# Shaping a nanobody around a lysine on a Prevotellaceae nucleotidyltransferase domain

A lysine on one of the target's helices is the landmark of this site, offering a positive charge at its tip and a hydrocarbon stem to lean against. The target is a polymerase beta nucleotidyltransferase domain-containing protein from Prevotellaceae, and the binder is a 117-residue nanobody. All structures and binding effects here come from computation, not experiment.

Target: MAEFGIEDEYMEELLDILRQLPEIEQAVVYGSRARGDYHRTSDIDLLLYGEKLTDEVVSTLRTKLYYSRIPYLFDLNIFDNLTNPTFINNVKRDGKVLYSR

Starting nanobody: QVQLVESGGGLVQSGDSLRLSCTASGRISRAFDMGWYRQAPGKRRELVADIFVNGITNYADSVKGRFTISRDNTKDTVYLQMNSLKPEDTAVYYCNALVLADFEHYWGKGTQVTVSS

Backbone model:
Amino acid sequence: MAEFGIEDEYMEELLDILRQLPEIEQAVVYGSRARGDYHRTSDIDLLLYGEKLTDEVVSTLRTKLYYSRIPYLFDLNIFDNLTNPTFINNVKRDGKVLYSR
Amino acid sequence: QVQLVESGGGLVQSGDSLRLSCTASGRISRAFDMGWYRQAPGKRRELVADIFVNGITNYADSVKGRFTISRDNTKDTVYLQMNSLKPEDTAVYYCNALVLADFEHYWGKGTQVTVSS
Repeated sequence: MAEFGIEDEYMEELLDILRQLPEIEQAVVYGSRARGDYHRTSDIDLLLYGEKLTDEVVSTLRTKLYYSRIPYLFDLNIFDNLTNPTFINNVKRDGKVLYSR
Repeated sequence: QVQLVESGGGLVQSGDSLRLSCTASGRISRAFDMGWYRQAPGKRRELVADIFVNGITNYADSVKGRFTISRDNTKDTVYLQMNSLKPEDTAVYYCNALVLADFEHYWGKGTQVTVSS
């Protein structure tokens, strides 16, 4: 089953990577993959939440994704860093939970 | 589960003020935002105002300058101060919270606001 247009084998690898980083408590997909209007090459847009989540943890996540077999680019944002009202409203409209610890 | 309880609705005259309040009960751990929507007879539910956890607010154009949303995160409570009420503000007002844990909207049962001319 291709949830959010992500093949099951890549979804399993993504979830496995996310589990390796305990500071990441939740990942919410937004954008075209959440809406279902994505193209084959669309980025995977993730909003990340965790009480102890830091930019350093996200940098580690980005590195793990880069060396993974997952053939998509990721746009990673931290919930506690959000300040743009338009972006916040877009996530409210489209967001769907991809991962919870 | 999360339950939202509204209060403060009623029947008032044009030009009057009302203050709505909404308290989240149950196991609300973190809301992405909280807000107020309204639905007049024969119309779709529309956003009136919402407030993000860091205080960023959003208002419908029709209420800007007359309504003020505020939030008390220590009590999981959101308020809507409605000044200079007009008959066009007549509607059922619903409290909403977008709860971070499941990223789902939770709704109160609504409170009637009726503004007579």

Numbering runs sequentially along each chain, without an antibody scheme. The lysine is target K92, initially salt-bridged to binder D33 and D50, while binder F32 lies against it and target F79, I88 and V91. Each step changes the binder, starting from the working design, meaning the best one so far.

## Step 1: R30->K + D33->S + V53->L + F103->M

When these changes enter the starting nanobody, predicted binding improves. In CDR1, K30 keeps arginine's contact with target Y49 and adds a salt bridge to E51, while S33 gives up its bridge to target K92. In CDR2, the longer L53 reaches target Y49 as well as F79. In CDR3, flexible M103 trades target V91 and K92 for K96 and V97, keeping V28 and G95. All four carry forward, with no way to divide the credit.

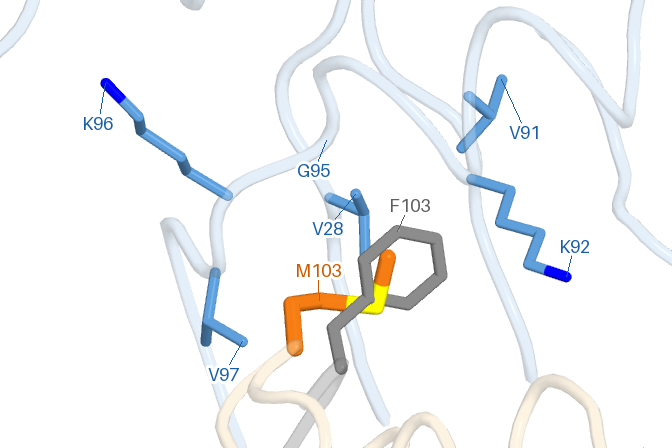
F103->M near target V28, V91, K92, G95 and V97, with the old side chain gray, the new one orange and target residues blue. Dashes in these pictures mark polar contacts in a single prediction; only those that persist from model to model count as bonds in the text.

## Step 2: I56->V

The verdict on I56->V is detrimental to predicted binding. Isoleucine in CDR2 spans target T83, P85 and I88, whereas valine, one carbon smaller, holds only I88. Binder N54 also loses its backbone hydrogen bond and packing with target F79, suggesting that the loop sits less snugly in this background. I56 stays.

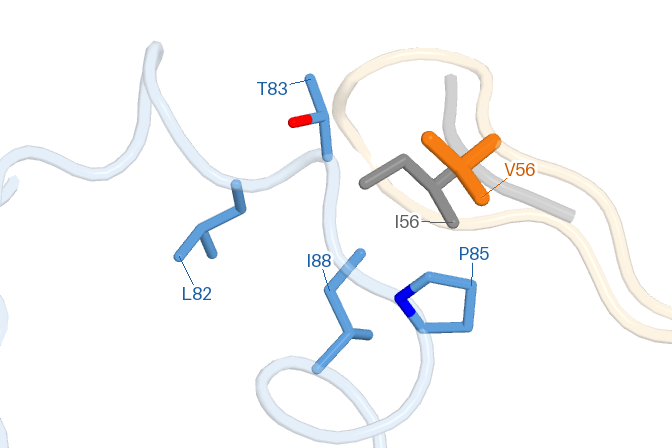
I56->V beside target T83, P85 and I88.

## Step 3: K30->W + I56->Y

Against the working design, K30->W + I56->Y loses heavily on predicted affinity. Tryptophan cannot replace the salt bridge to target E51 and only grazes E25 and Y49. Y56 keeps target P85 and I88 but misses T83, and binder N54 loses its hydrogen bond to target F79. Either bulky ring could be responsible, and neither is kept.

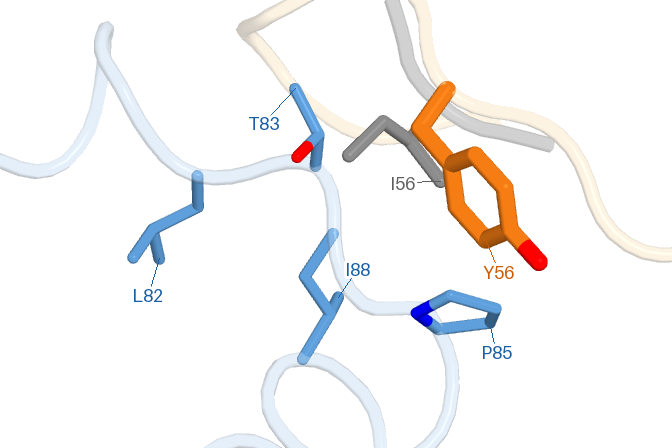
I56->Y near target T83, P85 and I88.

## Step 4: F32->V + L53->P + L100->F

With these substitutions, predicted binding declines sharply. No reliable docking emerges, so only the old contacts can guide us. Valine probably underfills the space F32 occupies among target L47, F79, I88, V91 and K92. Proline constrains CDR2 where L53 meets target Y49 and F79, and phenylalanine adds bulk by target Q26 and Y49. The set is dropped.

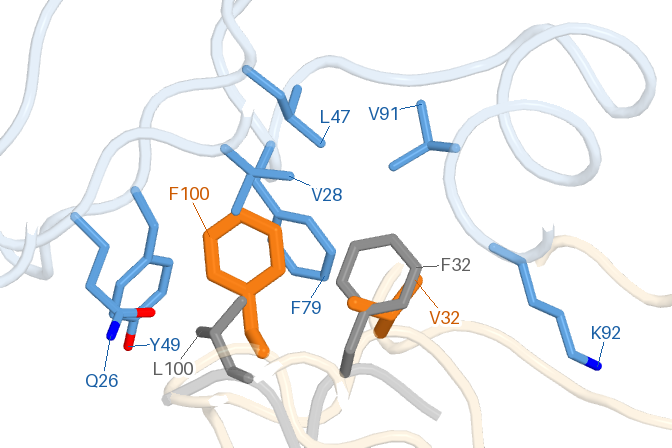
L100->F and F32->V amid target Q26, Y49, F79, V91 and K92.

## Step 5: A101->S + D102->T + H105->D

This CDR3 trio comes out as beneficial for predicted binding. Binder residues 101 and 102 remain peripheral, brushing target V97 and, for 101, Q26 and S100. D105 lacks even histidine's faint contact with target K92. The contacts don't explain the gain, but all three changes join the working design.

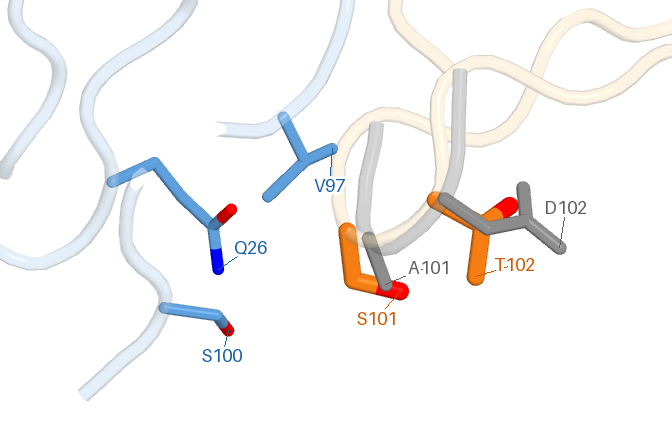
A101->S and D102->T near target Q26, V97 and S100.

## Step 6: K30->P + N54->G + L100->I

This variant loses to the working design by a wide margin in predicted affinity. P30 still meets target Y49 but has no charge for E51. G54 lacks asparagine's hydrogen bond to the target F79 backbone, and the bonds from binder Y37 and N58 to target K92 and N89 disappear too. I100 adds contact with target F79, which apparently cannot offset the polar losses. Nothing is retained.

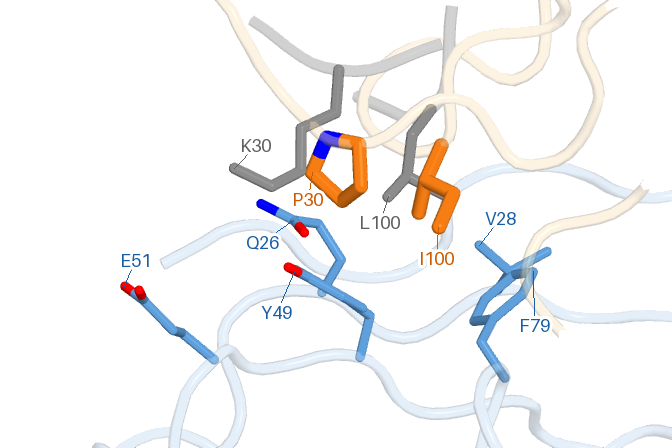
L100->I and K30->P with target Q26, Y49, E51 and F79.

## Step 7: L53->V + S101->A

When these two starting residues are restored, predicted binding falls steeply. A101 makes a backbone hydrogen bond to target Q26, but the shorter V53 loses both Y49 and F79. Binder S33 gains a bond to target K92, while Y37 and N54 lose theirs to target K92 and F79. Leucine's reach plausibly matters, although it isn't tested alone. L53 and S101 stay.

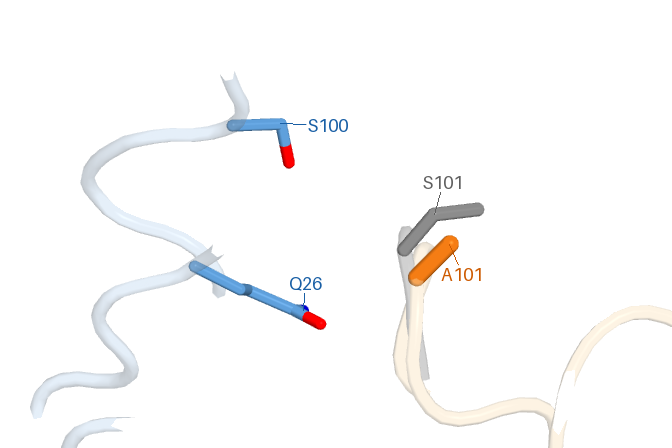
S101->A beside target Q26 and S100.

## Step 8: N54->D + N58->Y + L98->I + L100->F

The computed verdict on this set is strongly detrimental, with no trustworthy bound arrangement. Previously, binder N54 and N58 hydrogen-bond to target F79 and N89, L98 rests against target K92, and L100 against Q26 and Y49. Aspartate cannot donate a hydrogen bond as asparagine does, which is one possible cause among several. All four are discarded.

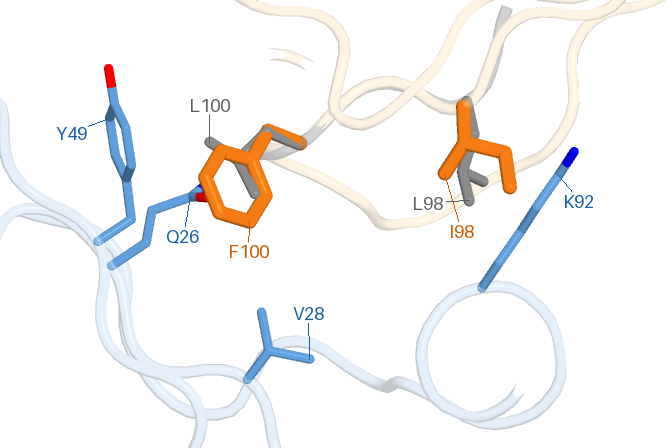
L100->F and L98->I near target Q26, Y49 and K92.

## Step 9: F52->Y

Against the working design, F52->Y wins on predicted affinity. The CDR2 ring keeps target I88 and exchanges K92 for P85. Binder S33 and N96 now hydrogen-bond to target K92, while binder N58 swaps its bond to target N89 for contact with P85. The added hydroxyl shows no bond of its own, so the benefit may come from repositioning the ring and its neighbours. Y52 carries forward.

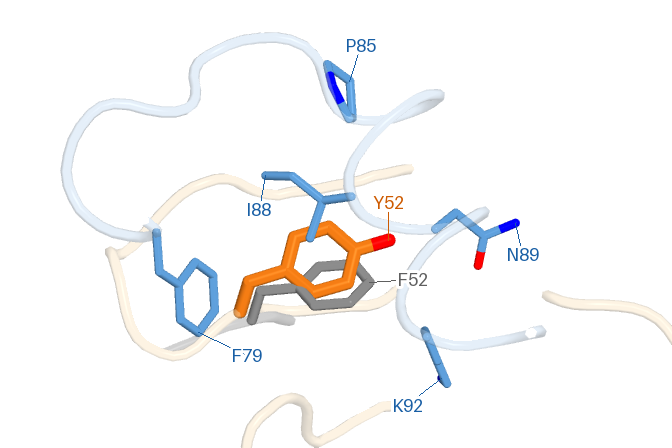
F52->Y among target P85, I88, N89 and K92.

## Step 10: D50->H + Y52->R + I56->T + T57->S

Once these CDR2 changes are introduced, predicted binding drops severely, and the binder's placement is uncertain. Histidine removes the acid paired with target K92, while arginine and threonine put polar groups where Y52 and I56 cover nonpolar target P85 and I88. T57 had only skimmed target P85. Lost charge pairing and poorer packing are both plausible, and the set is rejected.

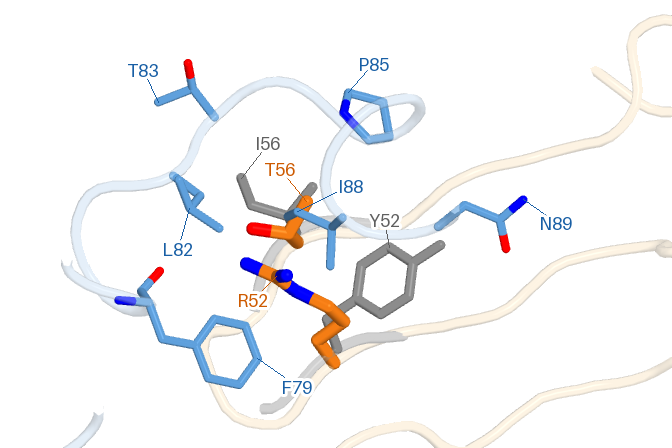
Y52->R and I56->T laid onto the earlier design's pose, near target T83, P85 and I88.

## Step 11: K30->R + L98->I + M103->F

This combination is judged very detrimental to predicted binding. R30 keeps the bridge to target E51 but leaves Y49, I98 still meets target K92, and F103 reaches target V91 and K92. Meanwhile, binder F32 loses target V91 and binder S33 loses K92. The new ring may displace them, but that is an inference from a triple change, which is not adopted.

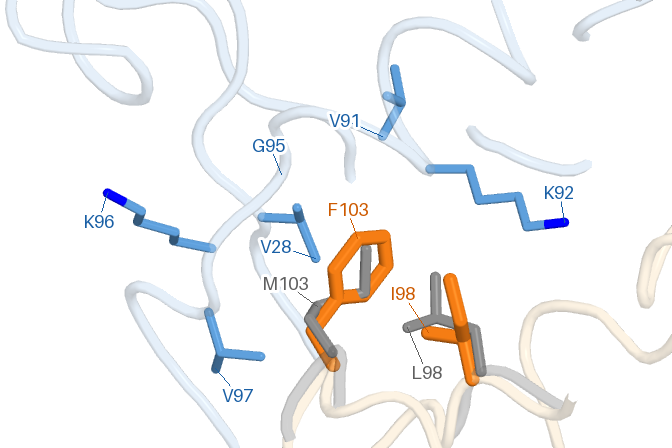
M103->F and L98->I around target V28, V91, K92 and V97.

## Step 12: D50->T + Y52->M + N54->Y + N58->W

This variant trails the working design badly in predicted affinity and has no credible modelled complex. It removes D50's salt bridge to target K92, Y52's ring over P85 and I88, and the N54 amide bonded to the target F79 and L82 backbone. Tryptophan also adds bulk by target P85. The causes cannot be separated, and none of the changes stays.

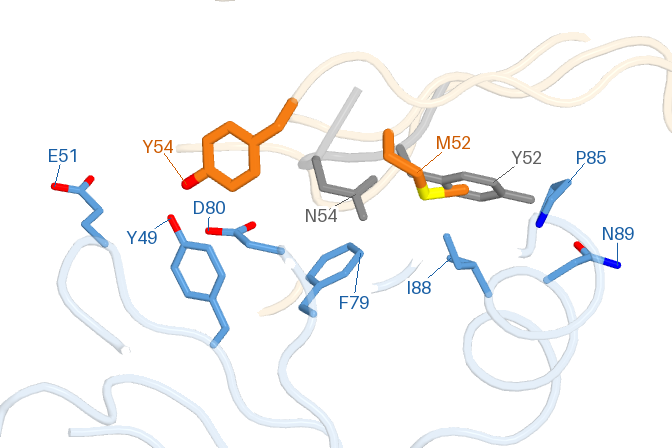
N54->Y and Y52->M superimposed on the earlier design's pose, near target F79, P85 and I88.

## Step 13: T57->I

When T57->I is introduced alone, predicted binding declines sharply. Threonine only grazes target P85, and isoleucine makes no lasting contact. Binder Y52 and N58 both lose target P85, although Y52 gains N89 and K92 and binder I56 gains target L82. The effect looks indirect, perhaps through the shape of CDR2. T57 remains.

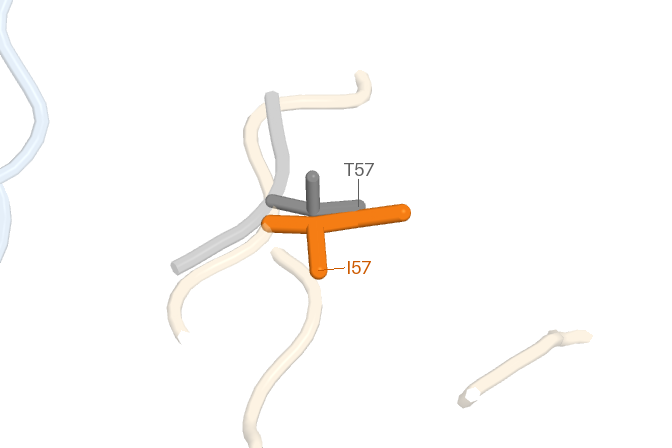
T57->I, with no target residue close enough to be drawn.

## Step 14: I56->V + L98->V

The verdict on this pair is beneficial for predicted binding. V56 now holds target T83, P85 and I88, unlike in step 2. V98 preserves leucine's contact with target K92, though binder S33 loses its hydrogen bond there. The contacts offer no clear reason for the gain, and valine's fit at 56 seems to depend on its surroundings. Both changes carry forward.

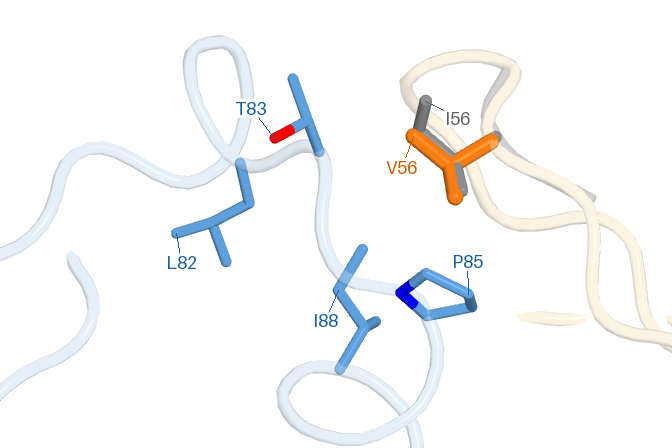
I56->V alongside target T83, P85 and I88.

## Step 15: N96->T

Against the working design, N96->T roughly ties on predicted affinity. The shorter threonine loses the hydrogen bond to target K92 and finds no replacement. That bond appears dispensable, perhaps because the lysine has other polar partners. With nothing gained, N96 stays.

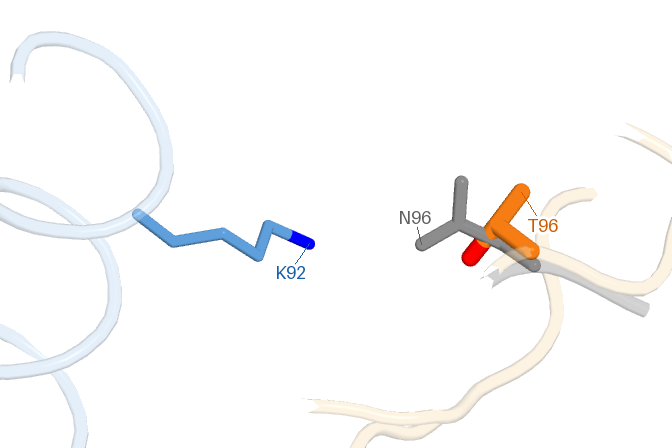
N96->T near target K92.

## Step 16: L100->V

With L100->V in place, predicted binding weakens greatly. Leucine in CDR3 lies against target Q26 and Y49, whereas valine only brushes Q26 and V97. Binder K30 loses target Y49 as well. Leucine's particular length and branching probably suit this spot, so it is retained.

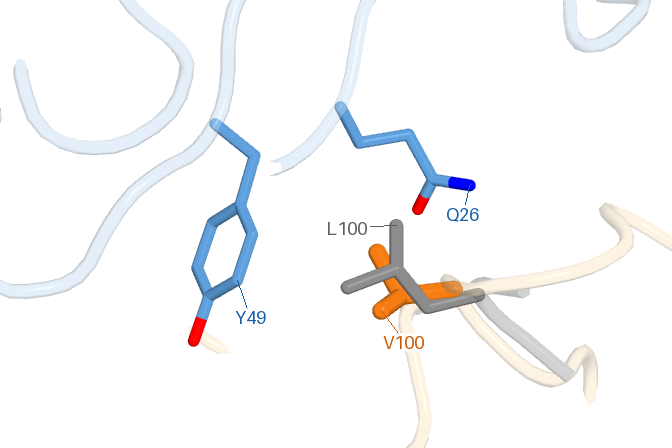
L100->V beside target Q26 and Y49.

## Step 17: D50->W + M103->Q

This pair proves strongly detrimental in the prediction, with no dependable placement on the target. Tryptophan replaces the acidic partner of target K92 with a large neutral ring. Glutamine puts a polar amide where methionine covers nonpolar target V28, G95 and V97. Either mismatch could account for the result, and both changes are dropped.

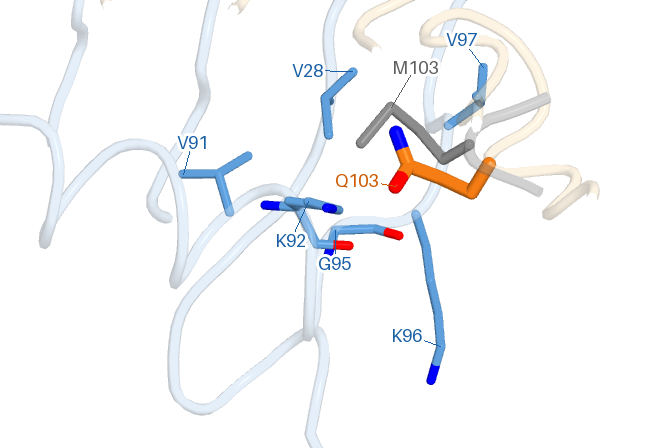
M103->Q laid onto the earlier design's pose, near target V28, G95 and V97.

## Step 18: F32->Y + V98->P + L100->I + S101->A

This variant falls far behind the working design in predicted affinity, and its binding mode is unresolved. Tyrosine brings a hydroxyl to the largely nonpolar patch of target F79, I88 and V91. Proline may distort CDR3 by target K92, while I100 and A101 alter the stretch facing target Q26. No single culprit is established, and the set is not kept.

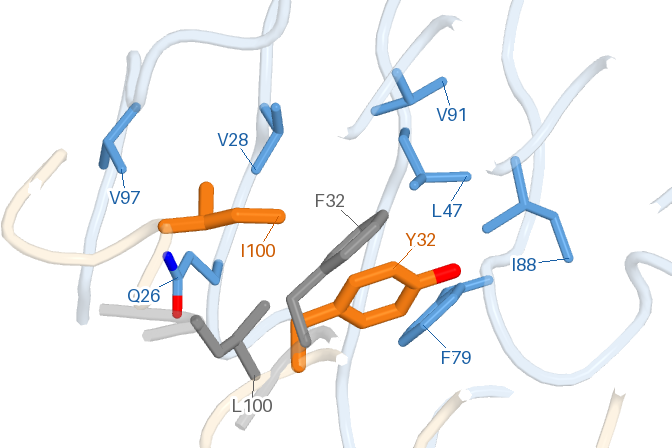
F32->Y and L100->I near target Q26, F79, I88 and V91.

## What this target wants from a binder

The best design overall is the one from step 14, with a confidently modelled interface and far better predicted binding than the start.

Final nanobody: QVQLVESGGGLVQSGDSLRLSCTASGRISKAFSMGWYRQAPGKRRELVADIYLNGVTNYADSVKGRFTISRDNTKDTVYLQMNSLKPEDTAVYYCNAVVLSTMEDYWGKGTQVTVSS

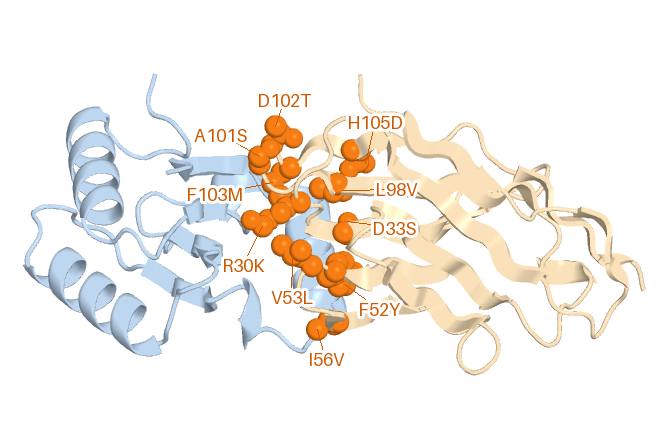
The final complex, with the target pale blue, the binder pale orange and side chains that differ from the start as orange spheres.

The predictions favor surrounding target K92 with an acid at binder 50, a hydrogen bond from framework Y37, and contacts from S33 and V98. The bond from binder N96 appears optional. Beside them, binder F32 covers target F79, I88 and V91.

On the strands, they favor binder K30 paired with target E51, leucines at binder 53 and 100 against target Y49, and flexible, nonpolar M103 over target V28 and V97. Around target P85 and I88, they favor binder Y52 and a compact aliphatic residue at 56, with binder N54 bonding to the nearby target backbone.

The clearest things to avoid are valine at binder 100 and isoleucine at 57, each costly alone in the predictions. Replacing binder F32, D50 or N54, or introducing loop prolines, also fares badly, although only combinations test these. Treat position 56 as context-dependent, since the same valine appears in both a predicted loss and a predicted gain.